The starting design is an 83-residue minibinder that lays its third and fourth helices against a winged helix-turn-helix transcriptional regulator from Paenibacillus. Nothing here was measured: the structures and outcomes are all computed predictions.

Target: MDTATDTLDKMAETFKLLGDRTRLAILGLLREKELCVCNIVDILHMSQPSISQHLRKMKAGGLVHERRQGKWTYYSLKVEDKPYIQQIVMEIPSQASKLKELDGPSLSTVSCD

Starting binder: SEEEEEIEEIKEILREAKEEGNHREALEAVRAFLRESGRSRRFVIRAILLIIMEFGNDDDEEEDDDQITELIAELAAEYLAAQ

Co-folded model of the target and the binder:
Amino acid sequence: MDTATDTLDKMAETFKLLGDRTRLAILGLLREKELCVCNIVDILHMSQPSISQHLRKMKAGGLVHERRQGKWTYYSLKVEDKPYIQQIVMEIPSQASKLKELDGPSLSTVSCD
Amino acid sequence: SEEEEEIEEIKEILREAKEEGNHREALEAVRAFLRESGRSRRFVIRAILLIIMEFGNDDDEEEDDDQITELIAELAAEYLAAQ
Repeated sequence: MDTATDTLDKMAETFKLLGDRTRLAILGLLREKELCVCNIVDILHMSQPSISQHLRKMKAGGLVHERRQGKWTYYSLKVEDKPYIQQIVMEIPSQASKLKELDGPSLSTVSCD
Repeated sequence: SEEEEEIEEIKEILREAKEEGNHREALEAVRAFLRESGRSRRFVIRAILLIIMEFGNDDDEEEDDDQITELIAELAAEYLAAQ
């Protein structure tokens, strides 16, 4: 087995993670800014258990960072060392309008509270 | 633009292939679009994203899925890693 075959296997595993419409939508939101689970739930209008399960899969697959601060858990993209993934995420349709719907004129003020 | 029109053609090819179950034929057709010279990296990425969106699954449908994701990875390696 050579290194090129192992690389393709890892790429296939990553594309399996990307091959879900909800996970693509989450990645598109996180491209805009770091968000907590409640923000993502509110924006996507899905249940918190469903969003949390998708986030766990993406964290285990190395696509997102989880950061706890107090009682809140925040997620951000972890794609800087994965150039082809970064490029794919950049082409996901923009989610900025969904962030405006929640927060009005400033995305920087989005909070879990 | 010409790339935007070709993106729409790729969408139709993939949608028809999903309805008929002709995944390999559709991927060969998409590969023909990617094989043309002068394709922007963005066009290649958008085409691959369309394949993912059309043939991706919702969580647990494994065996046909694995073949499709491996074929997608081959396309990405051939046309994205070459840059």

Binder Ile48, Ile52, Ile72 and Ala76 surround the target's Phe15. Along helix 3, binder Ile45 and Leu49 cover a patch formed by target Leu24, Gln87, Ile88 and Glu91, while binder Arg41 hydrogen-bonds to that Gln87 and Arg42 forms a salt bridge with Glu91. Each variant is built on the current lead, initially this design.

The first variant, I72L/A76I, changes two helix 4 residues that rest on target Phe15. Its predicted strength of binding shrinks, and no reliable pose emerges. Reshaping one side chain while enlarging its neighbour may crowd the aromatic ring.

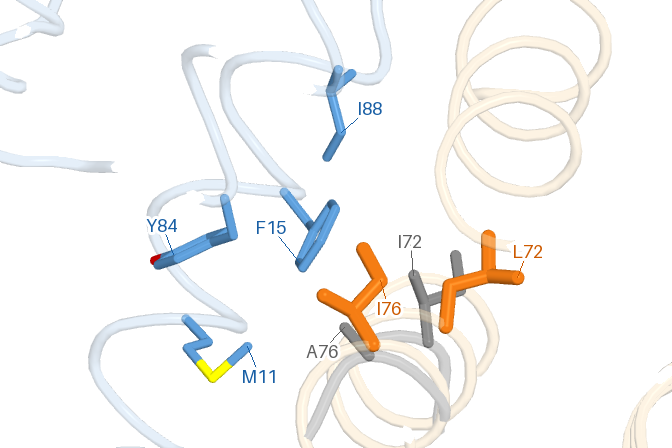
I72L and A76I laid onto the earlier pose, with old side chains gray, new ones orange, and target Met11, Phe15, Tyr84 and Ile88 blue. Here and below, any dashes link polar atoms that lie close in one sampled model; a bond that most other predictions lack is treated as absent in the text.

In R42Q/A73Y/E74K/A77I, the outgoing Arg42 pairs with target Glu91, the alanines meet target Ala12 and Leu8 respectively, and Glu74 has no steady partner. With these swaps in place, the binder is expected to bind far worse. It cannot be placed with confidence. Losing a charge pair and forcing tyrosine into an alanine's space are both plausible causes.

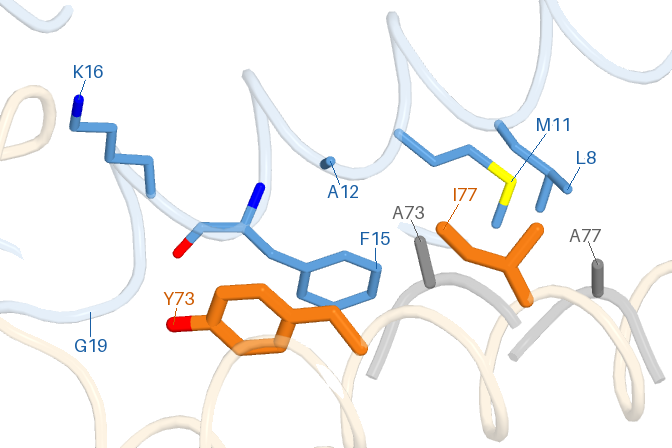
A73Y and A77I laid onto the earlier pose, near target Leu8, Met11, Ala12 and Phe15.

I52L/I68V alters binder Ile52, which lies against target Phe15 and Leu18, and Ile68, which makes no lasting contact. Modelled binding seems weaker than for the current lead. Leu52 meets target Gly19 instead, binder Ile72 leaves Phe15, and binder Glu70 replaces Thr69 against target Lys16. This suggests that even conservative swaps can shift how helix 4 sits.

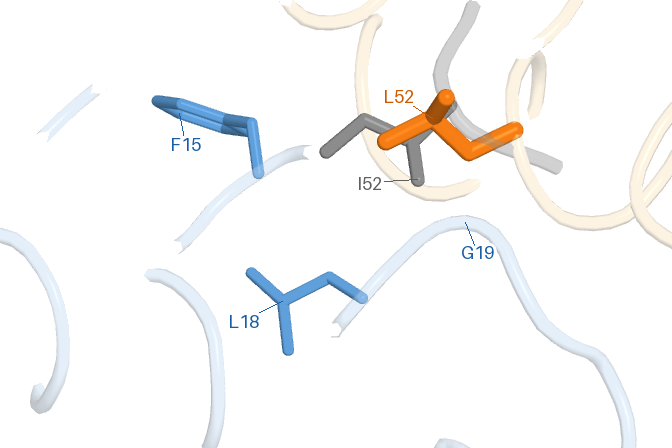
I52L with target Phe15, Leu18 and Gly19.

L49F/A76P replaces the leucine touching target Leu24 and Glu91 and the alanine on target Phe15. Predicted binding falls sharply, with no dependable pose. Proline lacks the backbone NH that a helix needs and may distort helix 4, though the larger ring at 49 could also contribute.

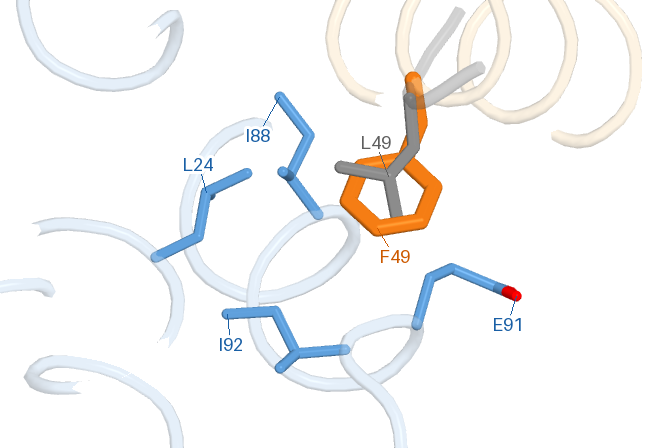
L49F with target Leu24, Ile88, Glu91 and Ile92.

D58K/A77I changes a loop aspartate that grazes target Asp20 and the alanine on target Leu8. With this pair in place, the binder is predicted to bind about the same, so the starting design stays the lead. Lys58 still only skims Asp20, and Ile77 meets target Ala12. Binder Ile48, Ile52 and Ile72 all lose their packing on target Phe15, so the contacts do not readily explain the even result.

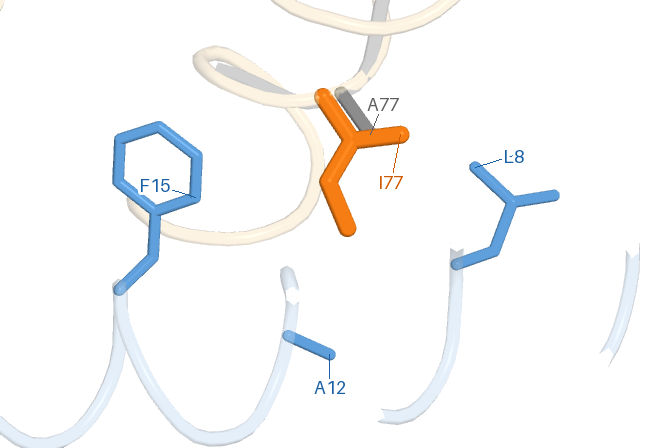
A77I with target Leu8, Ala12 and Phe15, the old binder laid onto the new pose.

R42K/I45F/L49K/E70D involves three helix 3 residues that touch target Glu91, with Ile45 also covering target Gln87 and Ile88, and Leu49 target Leu24. Binder Glu70 has no regular contact. Computed binding looks far weaker than the lead's, and the pose is uncertain. A lysine would be costly to bury on this partly hydrophobic patch, and phenylalanine may be too large at 45.

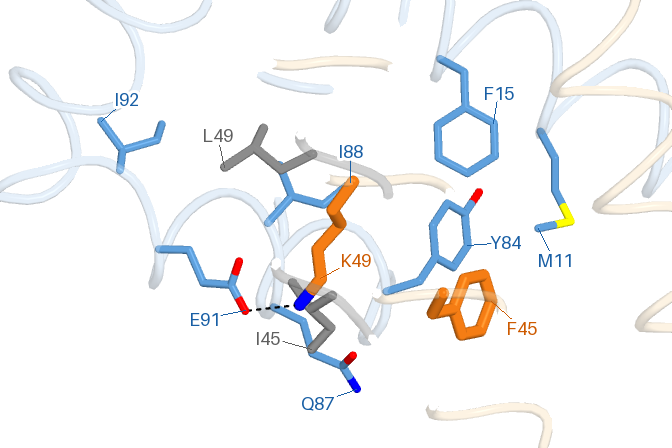
L49K and I45F with target residues including Gln87, Ile88, Glu91 and Ile92.

G56Y/E74Y/A77V replaces a loop glycine brushing target Gly19, the unengaged Glu74, and the alanine on target Leu8. The expected strength of binding drops. There is no trustworthy pose to read, but glycine allows backbone angles that tyrosine disfavors, so the loop may be strained.

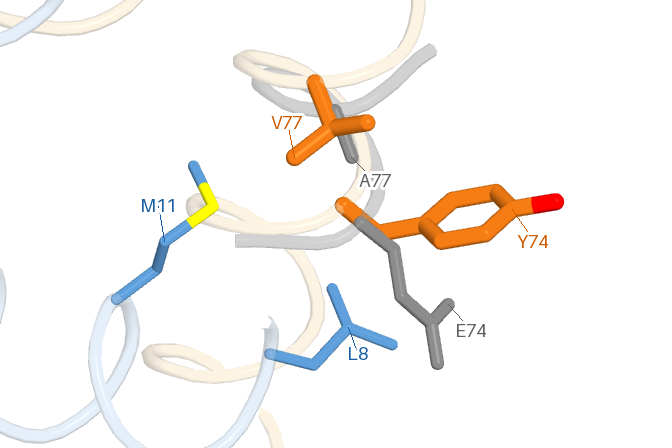
A77V and E74Y with target Leu8 and Met11.

G56Y/N57T/I72V combines the same glycine swap with changes to binder Asn57, whose backbone hydrogen-bonds to that of target Gly19, and Ile72, on target Phe15. So altered, the binder is predicted to bind worse. No clear docking emerges. Either a disturbed loop or reduced coverage of Phe15 could be responsible.

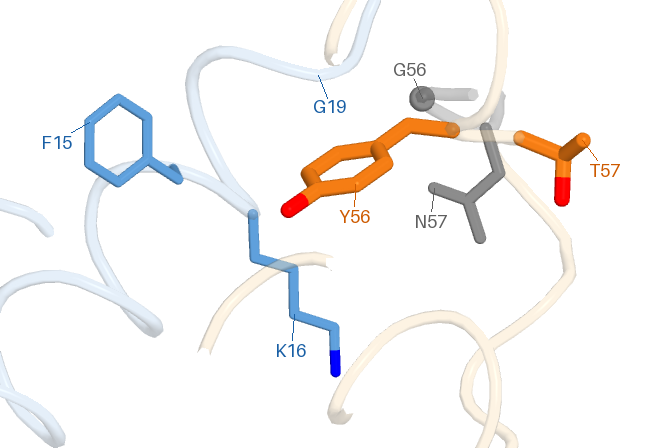
G56Y and N57T laid onto the earlier pose, with target Phe15, Lys16 and Gly19.

I52L/A81L revisits the isoleucine on target Phe15 and Leu18 and changes a tail alanine with no steady contact. Predicted binding strength is higher than for the starting design, and this variant becomes the current lead. Leu52 keeps both partners this time, and Leu81 reaches target Met11. The added hydrophobic contact is a reasonable explanation, since I52L also appears in a losing variant, but neither swap is tested alone.

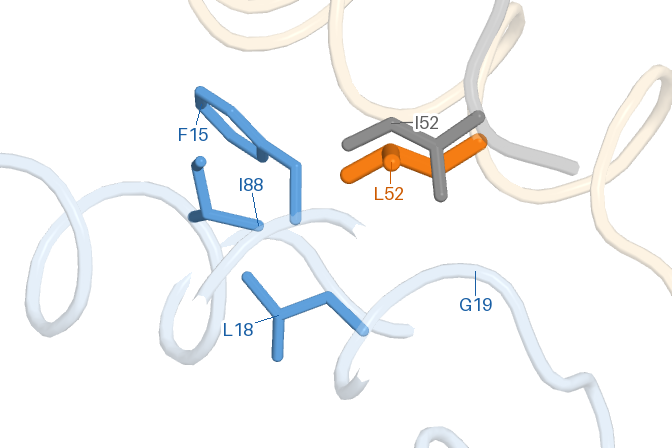
I52L with target Phe15, Leu18, Gly19 and Ile88.

I45A/N57G/D59E/A82P changes the isoleucine on target Gln87, Ile88 and Glu91, the asparagine bonded to target Gly19, and two loop residues without stable partners. Modelled binding strength grows, and all four swaps carry forward. Ala45 still touches Gln87 and Ile88, and Gly57 keeps the backbone bond, which needs no side chain. Binder Ile48 now reaches Ile88, and Leu80 gains packing and a backbone hydrogen bond with Gln87. A smaller residue at 45 may let the helices settle closer, outweighing the like charge that Glu59 brings near target Asp20.

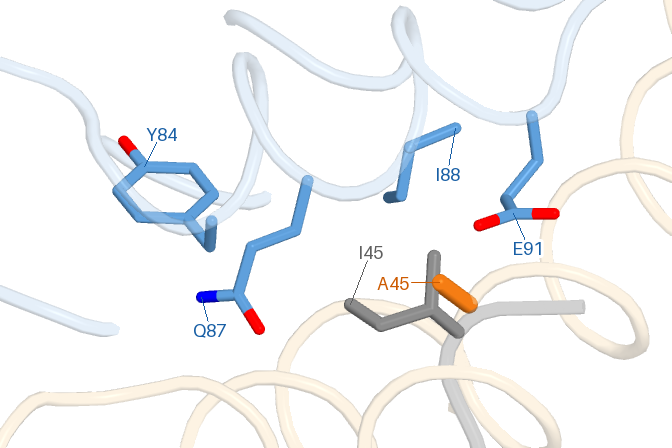
I45A with target Tyr84, Gln87, Ile88 and Glu91.

Next comes R46N/L49F/L80F/L81I. In the lead, Arg46 touches target Glu91, and Leu49 sits among target Leu24, Ile88, Glu91 and Ile92. Leu80 covers target Tyr84, Gln87 and Ile88, while Leu81 now only brushes target Met11 and Tyr84. With these swaps, the binder is expected to bind worse. Ile81 rests on Met11 and Phe49 reaches target Pro93, but both phenylalanines lose Ile88. The Leu24 contact and the backbone bond to Gln87 also go. Flat rings seem to fit here less well than branched leucines.

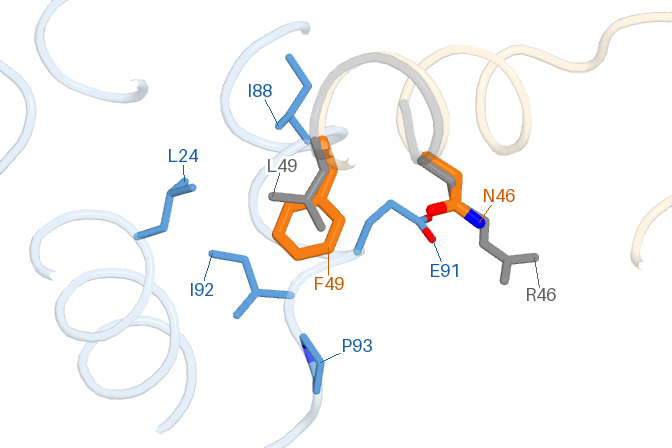
L49F and R46N with target Leu24, Ile88, Glu91, Ile92 and Pro93.

In L50A/M53E/L75I, only the outgoing Met53 has a steady contact, a backbone hydrogen bond to target Arg21. Computed binding comes out stronger than the lead's, so all three swaps are kept. Glu53 retains that bond and the other two stay unengaged, so the contacts do not explain the gain. An acid near Arg21 could help electrostatically, although no salt bridge appears.

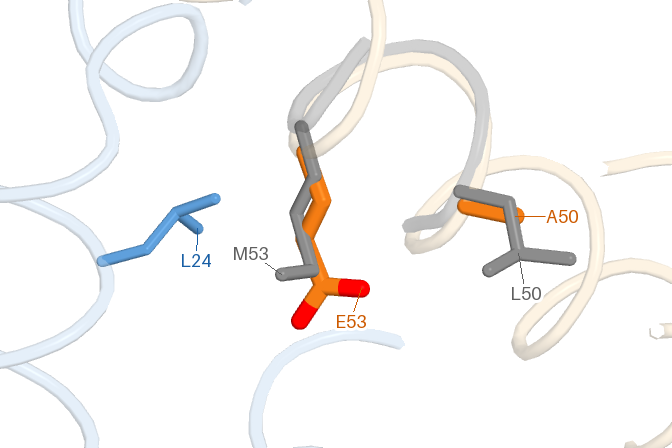
M53E and L50A with target Leu24.

A45P/E59P/T69G/I72S replaces the alanine on target Gln87 and Ile88, a now uninvolved loop glutamate, the threonine spanning target Ala12, Phe15 and Lys16, and the isoleucine on Phe15. Predicted binding strength shrinks greatly. Pro45 and Ser72 keep their partners, but Gly69 hardly reaches the target, and binder Leu80 loses its bond to Gln87. Proline and glycine probably destabilize both contact helices, and serine offers an aromatic ring little hydrophobic surface.

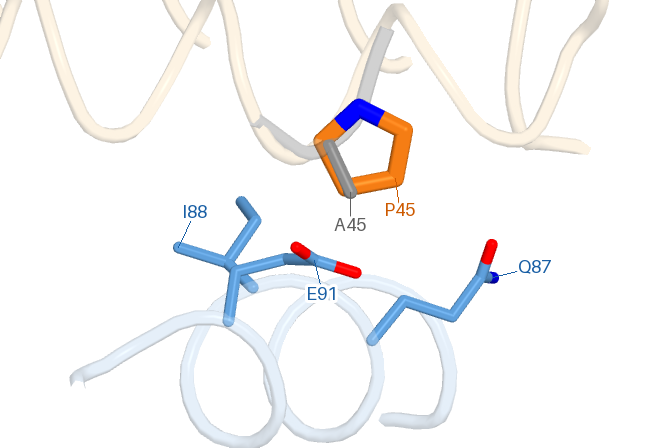
A45P with target Gln87, Ile88 and Glu91.

I48L/E54A/L80M changes the isoleucine on target Ile88, a glutamate just reaching target Arg21, and the leucine on target Tyr84, Gln87 and Ile88. With this set in place, the binder is modelled as binding worse. Leu48 and Met80 keep the same packing partners, but the backbone bond from 80 to Gln87 disappears, and Ala54 makes no steady contact. Those polar losses may account for the decline.

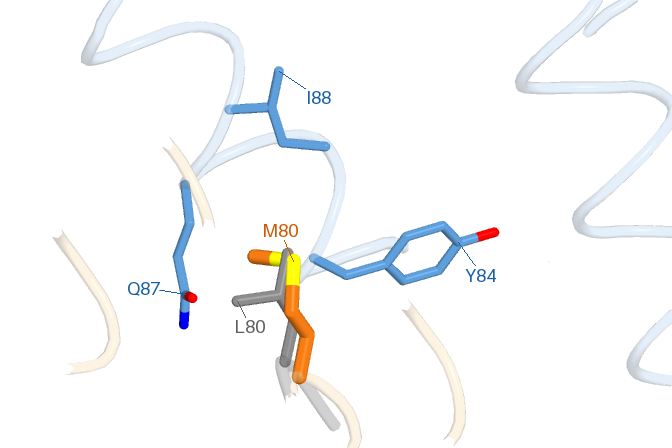
L80M with target Tyr84, Gln87 and Ile88.

E53H/G57M/I72R alters the glutamate bonded to target Arg21, the glycine now only skirting target Gly19 and Asp20, and the isoleucine on target Phe15. Expected binding strength is far below the lead's, with no convincing pose. A charged arginine in the hydrophobic cluster is one likely cause, though the other swaps may add to it.

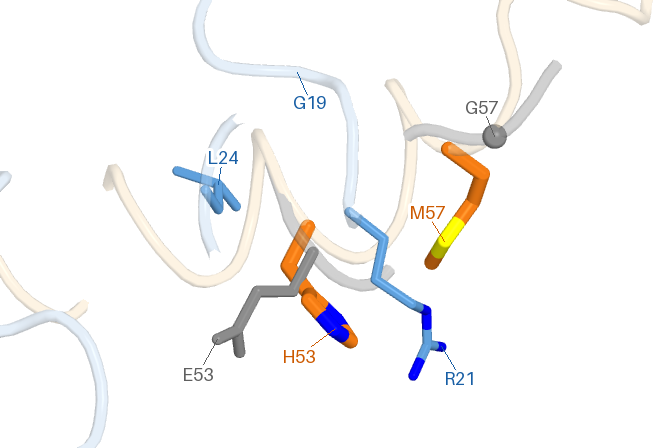
G57M and E53H with target Gly19, Arg21 and Leu24.

E36A/I72A trims a loop glutamate with no lasting contact and the isoleucine on target Phe15. Predicted binding drops steeply. Ala72 still touches Phe15 and binder Ile48 joins it, but binder Glu53 loses its bond to target Arg21. Reduced hydrophobic bulk at 72 is the likelier cause, although Glu36 could matter to the binder's fold.

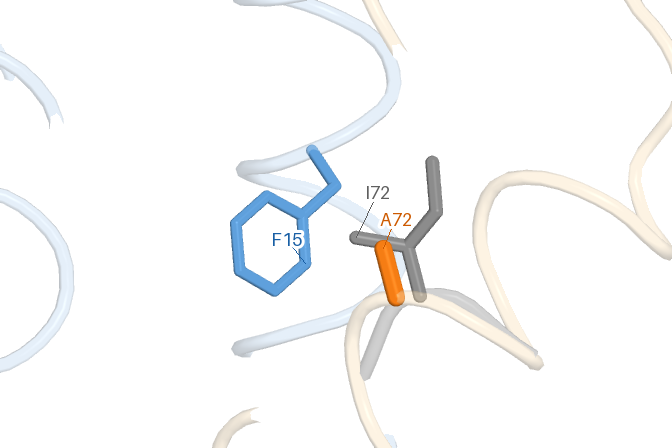
I72A with target Phe15.

The best design overall combines I52L/A81L, I45A/N57G/D59E/A82P and L50A/M53E/L75I. It is predicted to bind far better than the start, with a confidently modelled interface.

Final binder: SEEEEEIEEIKEILREAKEEGNHREALEAVRAFLRESGRSRRFVARAILAILEEFGGDEDEEEDDDQITELIAEIAAEYLLPQ

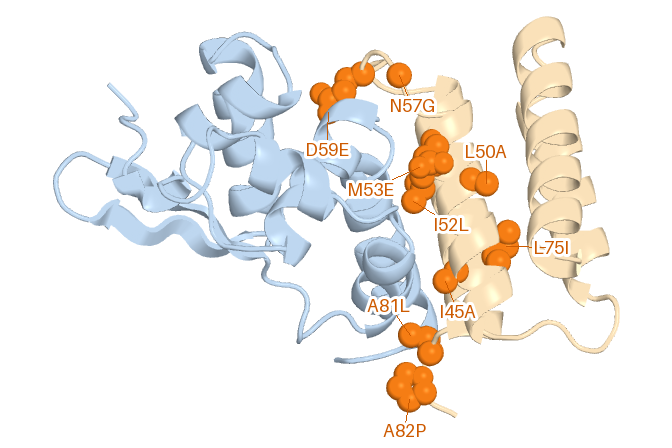
The final complex, with the target pale blue, the binder pale orange, and side chains that differ from the start as orange spheres.

For this target, the predictions favor aliphatic coverage of two patches, with the caveat that every swap is judged alongside others. Around target Phe15, they favor binder Leu52 and Ile72, supported by Thr69 and small alanines at 73 and 76. Every variant that replaces Ile72 fares worse. Around target Ile88, they favor a small Ala45 beside Ile48, Leu49 and Leu80, with binder Leu81 extending onto target Tyr84.

At the rim, the favored design pairs binder Arg42 with target Glu91 and binder Asp66 with target Lys16, and keeps backbone hydrogen bonds from 53 to target Arg21 and from 80 to target Gln87. On the binder, the predictions argue against aromatic rings at 45, 49, 73 and 80, charges at 49 and 72, a small side chain at 72, tyrosine in place of Gly56, and proline or glycine within the contact helices.